The target is an endonuclease, an enzyme that cuts within nucleic acid chains, from the bacterial family Sphingomonadaceae; the sequence used here may be just one domain of it. The site is a surface made mostly of β-strands, where aromatic side chains lie among small residues and arginines.

Target sequence: MYKHVLGFAALAAGLTALAIPAEAQVRRGHAVVGRTASGQGIARWRSATREPGAATVRRGLQLSDGRGYRHERSRDYGPGHASVDRSTQFNNGRGATIARDASWGDGSFSGSRTTTLNNGDSYRRTTTATANGDGTANYSSSFTGPQGATRTVSGTVPTRR

Starting design, a helical minibinder of 63 residues: MSARDELIRLKRRLLRERRDGDPDGYASSVLDIFDWVAPDILEDDDEDPARSFLDALREIFGV

Co-folded model of the target and the binder:
Amino acid sequence: MYKHVLGFAALAAGLTALAIPAEAQVRRGHAVVGRTASGQGIARWRSATREPGAATVRRGLQLSDGRGYRHERSRDYGPGHASVDRSTQFNNGRGATIARDASWGDGSFSGSRTTTLNNGDSYRRTTTATANGDGTANYSSSFTGPQGATRTVSGTVPTRR
Amino acid sequence: MSARDELIRLKRRLLRERRDGDPDGYASSVLDIFDWVAPDILEDDDEDPARSFLDALREIFGV
Repeated sequence: MYKHVLGFAALAAGLTALAIPAEAQVRRGHAVVGRTASGQGIARWRSATREPGAATVRRGLQLSDGRGYRHERSRDYGPGHASVDRSTQFNNGRGATIARDASWGDGSFSGSRTTTLNNGDSYRRTTTATANGDGTANYSSSFTGPQGATRTVSGTVPTRR
Repeated sequence: MSARDELIRLKRRLLRERRDGDPDGYASSVLDIFDWVAPDILEDDDEDPARSFLDALREIFGV
């Protein structure tokens, strides 16, 4: 029994980085299975995948008493855009997600981020910036809480040219 | 020089300007936009997304 568990933990500790497949992608992964100082079973893992314009990290922890979490972060990006999706989920049902998108080009920037809690509460932020063509740029950032109340900060700044 | 290096140098310059007073709110405004995007695209050292973003900051703010 312990031989199998110890062998598995040693194998997991001694390895699990995946080799890079063909030129476009990098994959890495680690897992540890063992016991805490109090004798509780624990599994912890992390994996990452990278390719041009995208990356994902997954990680988690699981304890033998039922506690644990899972986390995932995905990025997608290229000329004129970037986005992130993030999720953290606990075994007790608590958790949150974040979806963030940004785009830019033709003298403007626009970003939107939504954070959603597992209880349904949702928070949104938006930000814009635009060149006016007259030596100034407009900036605006808004925040909306879970009850729909919105606050906005905005202004005009001189550009540097 | 790479767009990554230019963005890192730009952030350092803007942080100094914000510390030193930033009377127009210029550095604060650019840094806010910078922080929306740069951590995600600079992590992977990809030139084309970084160049596109740097060009946008230059077009909007004249950085």

All structures and binding changes here are computed, and none has been confirmed by measurement. Each step makes one mutation in the template, meaning the best design so far.

## Step 1: I33N

The binder's I33, in helix 2, rests against the target's F109, A129 and Y139. Does I33N bring about stronger predicted binding than the template's? No, it weakens greatly.

Asparagine keeps only F109, and the binder's D32 loses its hydrogen bond to Y139. A polar amide probably suits this hydrophobic patch poorly.

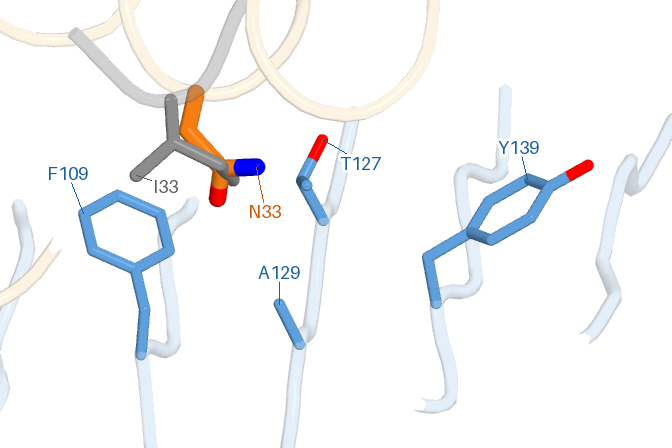
Close-up of I33N with target F109, T127, A129 and Y139, the old side chain in gray, the new in orange and the target's residues in blue. Each close-up shows one of several predicted models, with close polar atoms joined by dashes; the text goes by what most predictions agree on, which may be fewer bonds.

## Step 2: V37I

One turn along, the binder's V37 touches the target's W104 and F109. Would V37I be expected to raise or lower binding? Neither; it would likely change little, so the template stays.

Isoleucine trades both rings for the target's A82. The binder's D40 gains a salt bridge to target R86, while its W36 loses a hydrogen bond to target T127. Gains and losses may roughly cancel.

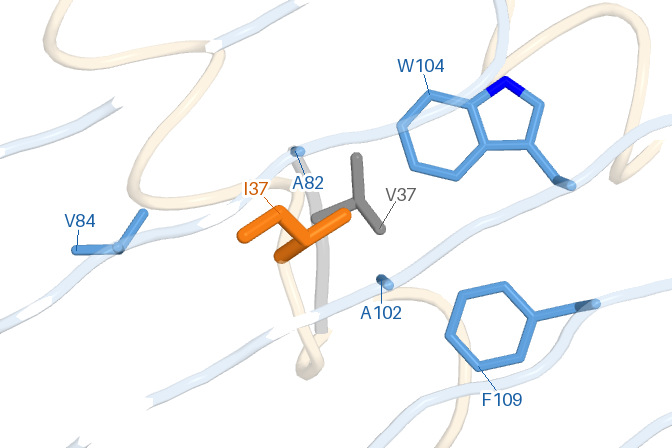
V37I beside target A82, V84, A102, W104 and F109.

## Step 3: E17Y

The binder's E17, in helix 1, forms a salt bridge with the target's R160. Any predicted penalty from E17Y? Yes, a large one.

The variant cannot be placed on the target with confidence, so its contacts are unknown. Losing the charge or adding a bulky ring could be responsible.

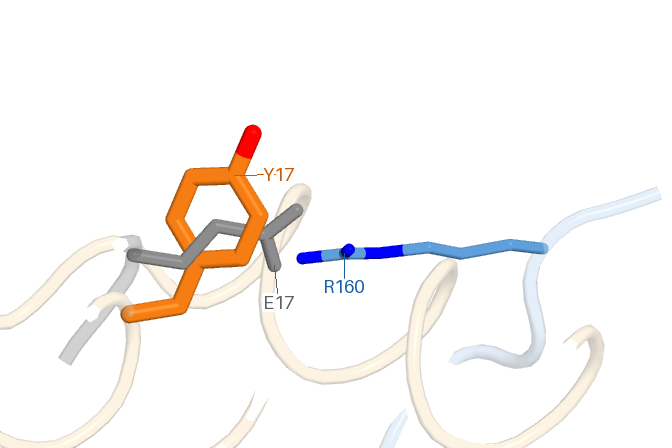
E17Y, laid onto the template's pose, with target R160.

## Step 4: I33Y

Return to the binder's I33, lying against target F109, A129 and Y139. Would the I33Y variant be preferred for engaging the target? No, the template is predicted to bind far better.

No reliable arrangement of the complex emerges. Tyrosine may be too large here, which, together with the asparagine result, suggests a need for a medium-sized nonpolar side chain.

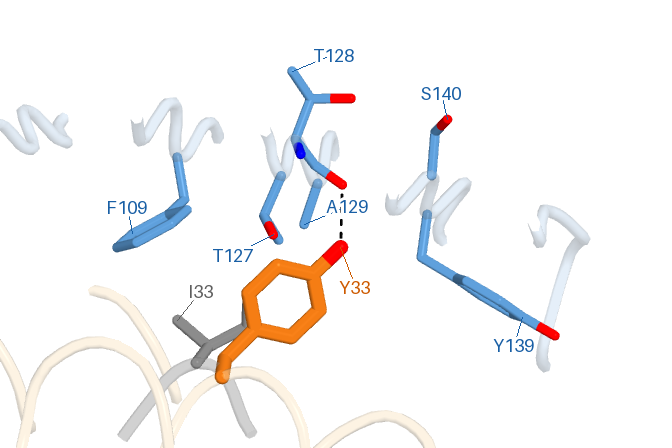
I33Y with target F109, T127, T128, A129, Y139 and S140.

## Step 5: D44E

The binder's D44, at the end of helix 2, forms salt bridges with target R50 and R75, and both touches and hydrogen-bonds to Y77. Does the D44E variant gain or lose affinity? It is predicted to gain, and becomes the template.

Glutamate keeps the same partners, and the binder's F53 now meets target F109. The extra methylene may let the carboxylate reach the arginines more comfortably, allowing the helices to settle.

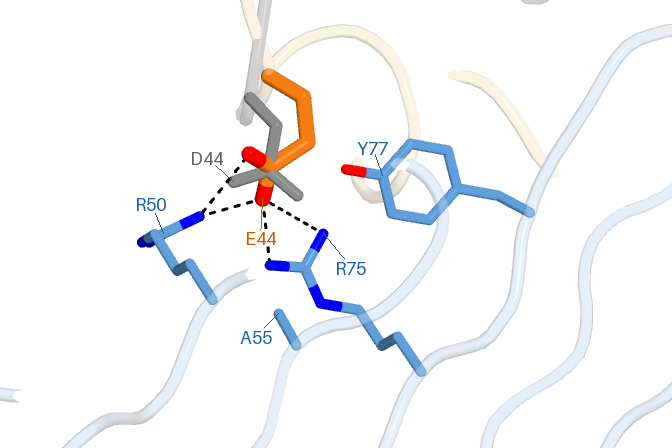
D44E with target R50, A55, R75 and Y77.

## Step 6: S52D

In helix 3, the binder's S52 touches target P79 and hydrogen-bonds to W104 and the backbone of G80. Does S52D strengthen modelled binding? No, it weakens it sharply.

Aspartate keeps those hydrogen bonds but loses P79, and the binder's E44 loses its hydrogen bond to target Y77. A larger, charged group is probably hard to accommodate so close to the target's loop.

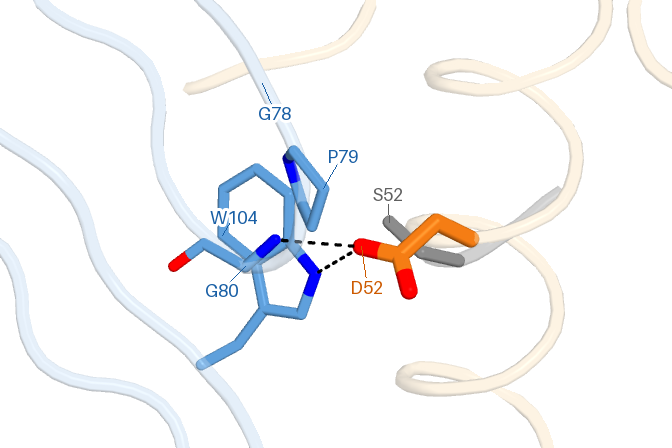
S52D with target G78, P79, G80 and W104.

## Step 7: V37G

The binder's V37 still sits against target W104 and F109. Should we expect V37G to raise or lower binding? Lower it, most likely, and by a wide margin.

Glycine makes no lasting contact, and the binder's P49 comes away from target Y77. Removing the side chain presumably leaves a gap beside the rings, and glycine also tends to destabilize a helix.

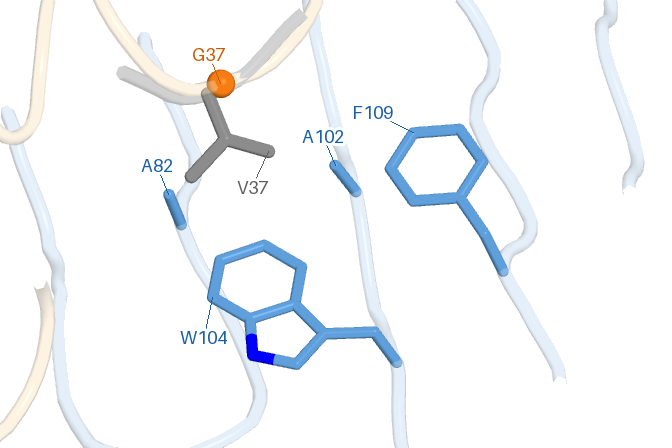
V37G with target A82, A102, W104 and F109.

## Step 8: D32Y

In the template, the binder's D32 in helix 2 forms a salt bridge with target R125 and lies against Y139, hydrogen-bonding to it. Is there a computed penalty for D32Y? None to speak of, and no bonus either, so aspartate stays.

Tyrosine instead touches and hydrogen-bonds to target T127, while the binder's W36 loses its own bond to that threonine, and its S29 and I33 leave Y139. This looks like an even exchange.

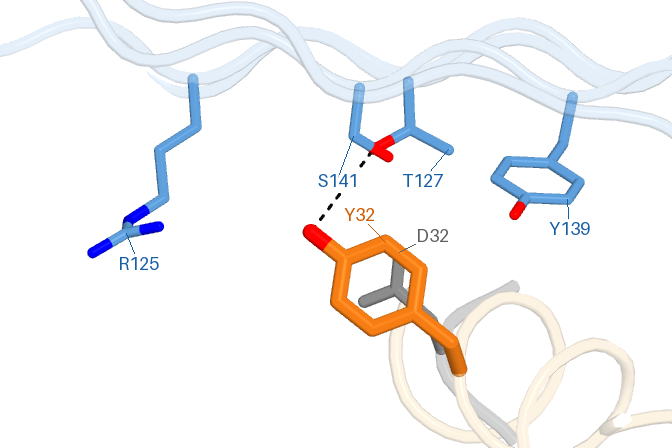
D32Y with target R125, T127, Y139 and S141.

## Step 9: V37I with E44 present

The binder's V37 touches target W104 and F109, and the template now carries D44E. Would V37I be preferred in this setting? No, the template is predicted to bind better.

Isoleucine reaches A82 and W104 but again misses F109. The contacts do not explain why a previously neutral mutation now carries a cost. In neither setting does the extra carbon help.

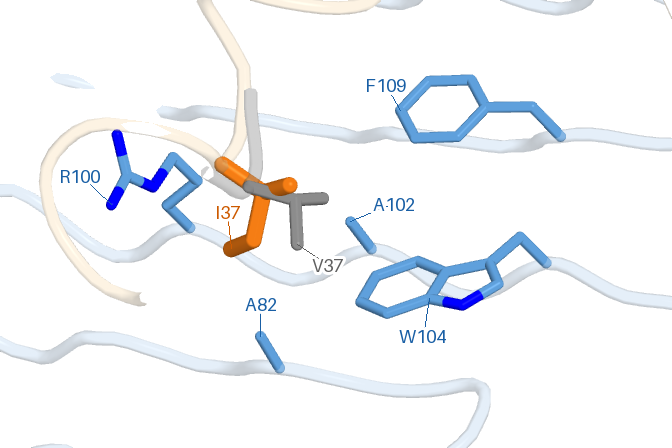
V37I with target A82, R100, A102, W104 and F109.

## Step 10: S52T

The binder's S52 lies on target P79, hydrogen-bonded to W104 and the G80 backbone. Does the S52T variant gain or lose affinity? It loses predicted affinity, though less than S52D does.

Threonine preserves these contacts, so they offer no explanation. Both replacements are larger than serine and less favorable in a helix, so crowding or helix strain is plausible.

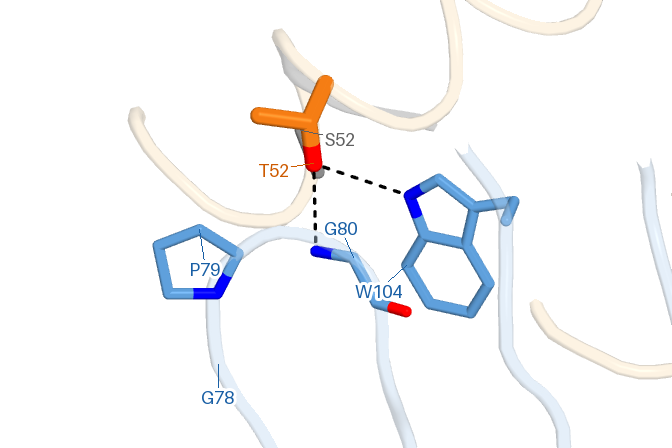
S52T with target G78, P79, G80 and W104.

## Step 11: E43D

The binder's E43, in helix 2, forms salt bridges with target R73 and R75 and lies along R75. Does E43D bring stronger predicted binding? No; it roughly matches the template, which is kept.

The shorter aspartate holds no steady contact with the target. These particular salt bridges may therefore add little, or a nearby negative charge may be enough.

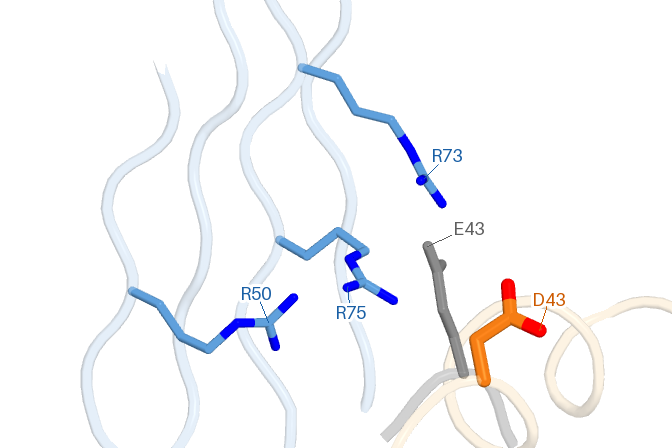
E43D with target R50, R73 and R75.

## Step 12: Y26R

Early in helix 2, the binder's Y26 leans on target R160. Would Y26R be expected to raise or lower binding? Raise it, most likely, and the mutation joins D44E in the template.

Arginine hydrogen-bonds to the backbone of target P158. Meanwhile the binder's E17 and F61 lose their bonds to R160, and its F53 leaves target F109. The new hydrogen bond may outweigh these losses, which also suggests that the E17 salt bridge is dispensable.

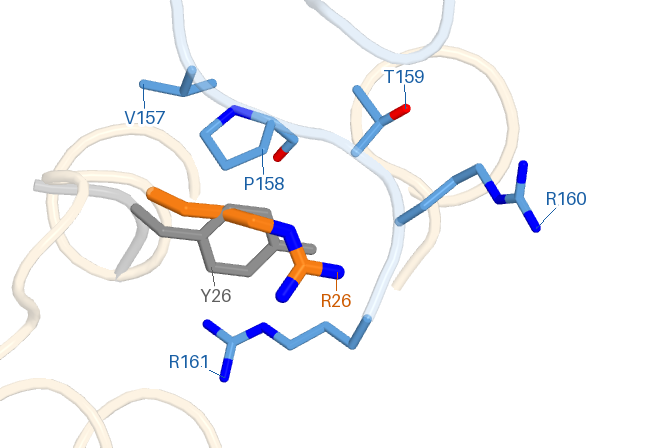
Y26R with target V157, P158, T159, R160 and R161.

## Step 13: P49F

The binder's P49, at the start of helix 3, touches only target G78 in the template. Any predicted penalty from P49F? None; it is a bonus, and the mutation is carried forward.

Phenylalanine spreads across target Y77, G78, A82 and W104. The binder's F53 regains target F109 as its V37 lets go of it, and its D40 adds a salt bridge to target R75. The ring probably fills hydrophobic space that proline leaves open.

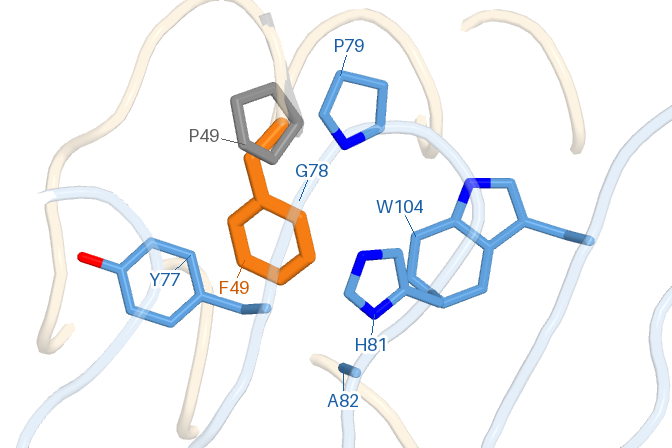
P49F with target Y77, G78, P79, H81, A82 and W104.

## Step 14: E43D with R26 and F49 present

The binder's E43 still pairs with target R73 and R75. Would E43D be preferred on the updated template? No; neither is predicted to bind better, and glutamate remains.

This time aspartate keeps both salt bridges. Since the outcome is the same with or without them, the exact reach of this acid seems to matter little.

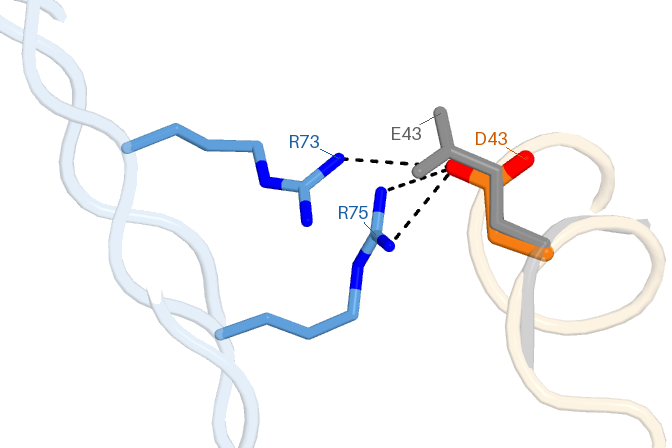
E43D with target R73 and R75.

## Step 15: R26H

The binder's R26 hydrogen-bonds to the backbone of target P158. Does the R26H variant gain or lose affinity? Neither; predicted affinity is about the same, and arginine stays.

Histidine makes the same hydrogen bond and also touches target T159. Because it is usually uncharged, donating that bond may matter more than carrying a positive charge.

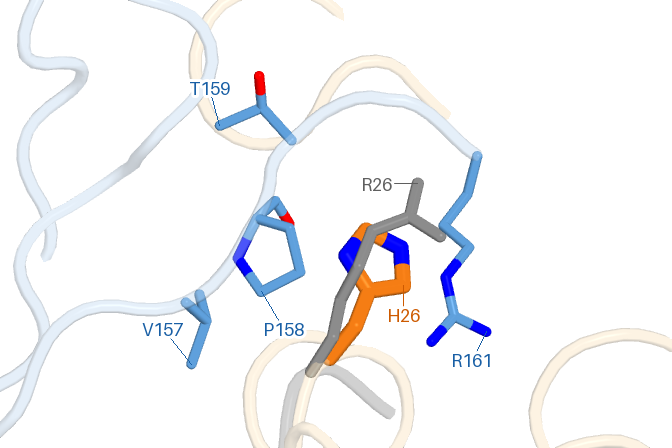
R26H with target V157, P158, T159 and R161.

## Step 16: E43G

Consider again the binder's E43, paired with target R73 and R75. Does E43G strengthen computed binding? No, it weakens it.

Glycine only grazes target R50. Aspartate is tolerated even without steady contacts, so the cost probably comes from removing the negative charge altogether, from loosening the helix, or from both.

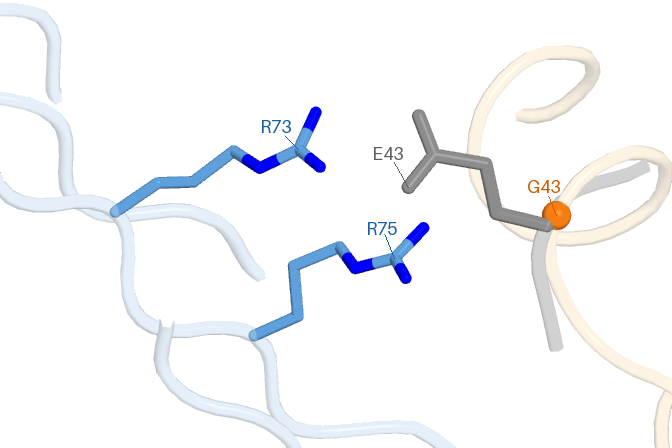
E43G with target R73 and R75.

## Step 17: R26V

The binder's R26 retains its hydrogen bond to the target's P158 backbone. Would R26V be expected to raise or lower binding? Lower it, most likely, and substantially.

Valine finds no stable partner, and the binder shifts on the target. Its D24 leaves P158, and its W36 loses a backbone hydrogen bond to target R100. Valine is shorter than tyrosine, arginine or histidine and has no side-chain donor, so it probably cannot anchor this end.

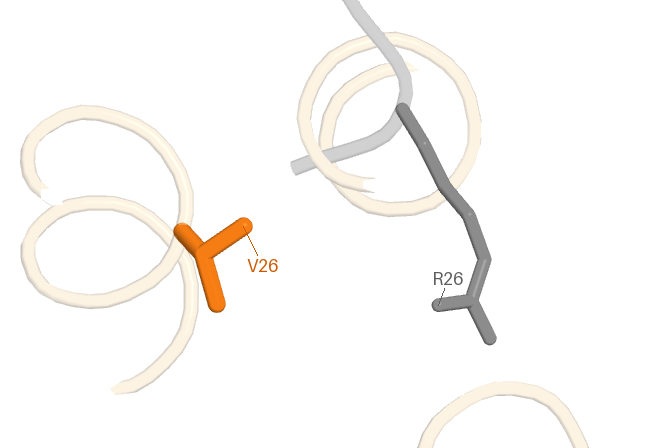
Close-up of R26V, with the template laid onto the variant's pose and no target residues drawn.

## What the target wants

The best design is Y26R+D44E+P49F. It is predicted to bind far better than the starting design, and its interface is modelled with confidence.

Final sequence: MSARDELIRLKRRLLRERRDGDPDGRASSVLDIFDWVAPDILEEDDEDFARSFLDALREIFGV

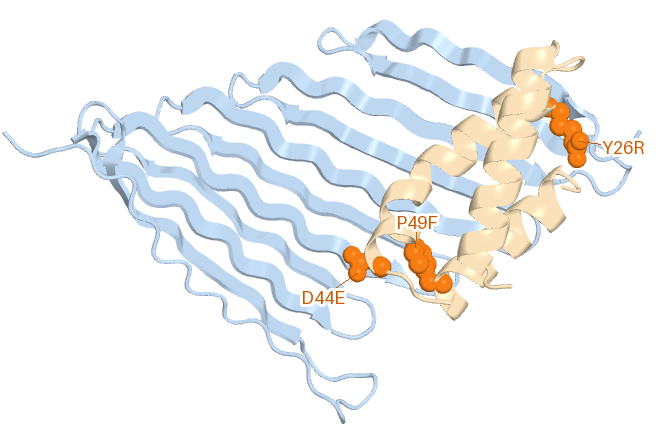
The whole final complex, with the target in pale blue, the binder in pale orange and the side chains that differ from the start as orange spheres.

The predictions favor a fitted hydrophobic center over the target's Y77, W104, F109 and Y139. On the binder, that means isoleucine at 33, valine at 37 and an aromatic ring at 49. The binder's W36, F53, I60 and F61 also lie against the target's strands, though no mutation tests them.

Facing the target's R50, R73 and R75, they favor acids: glutamate at binder position 44, and either glutamate or aspartate at 43. At binder position 26 they favor a donor that reaches the target's P158 backbone, such as arginine or histidine. Position 52 does best with a small serine beside the target's loop, while 32 accepts aspartate or tyrosine.

The changes to avoid in the binder, by these predictions, are asparagine or tyrosine at 33, glycine at 37 or 43, aspartate or threonine at 52, valine at 26 and tyrosine at 17. Even isoleucine at 37 is neutral at best, so a gap in the center appears worth filling only with a side chain that fits it.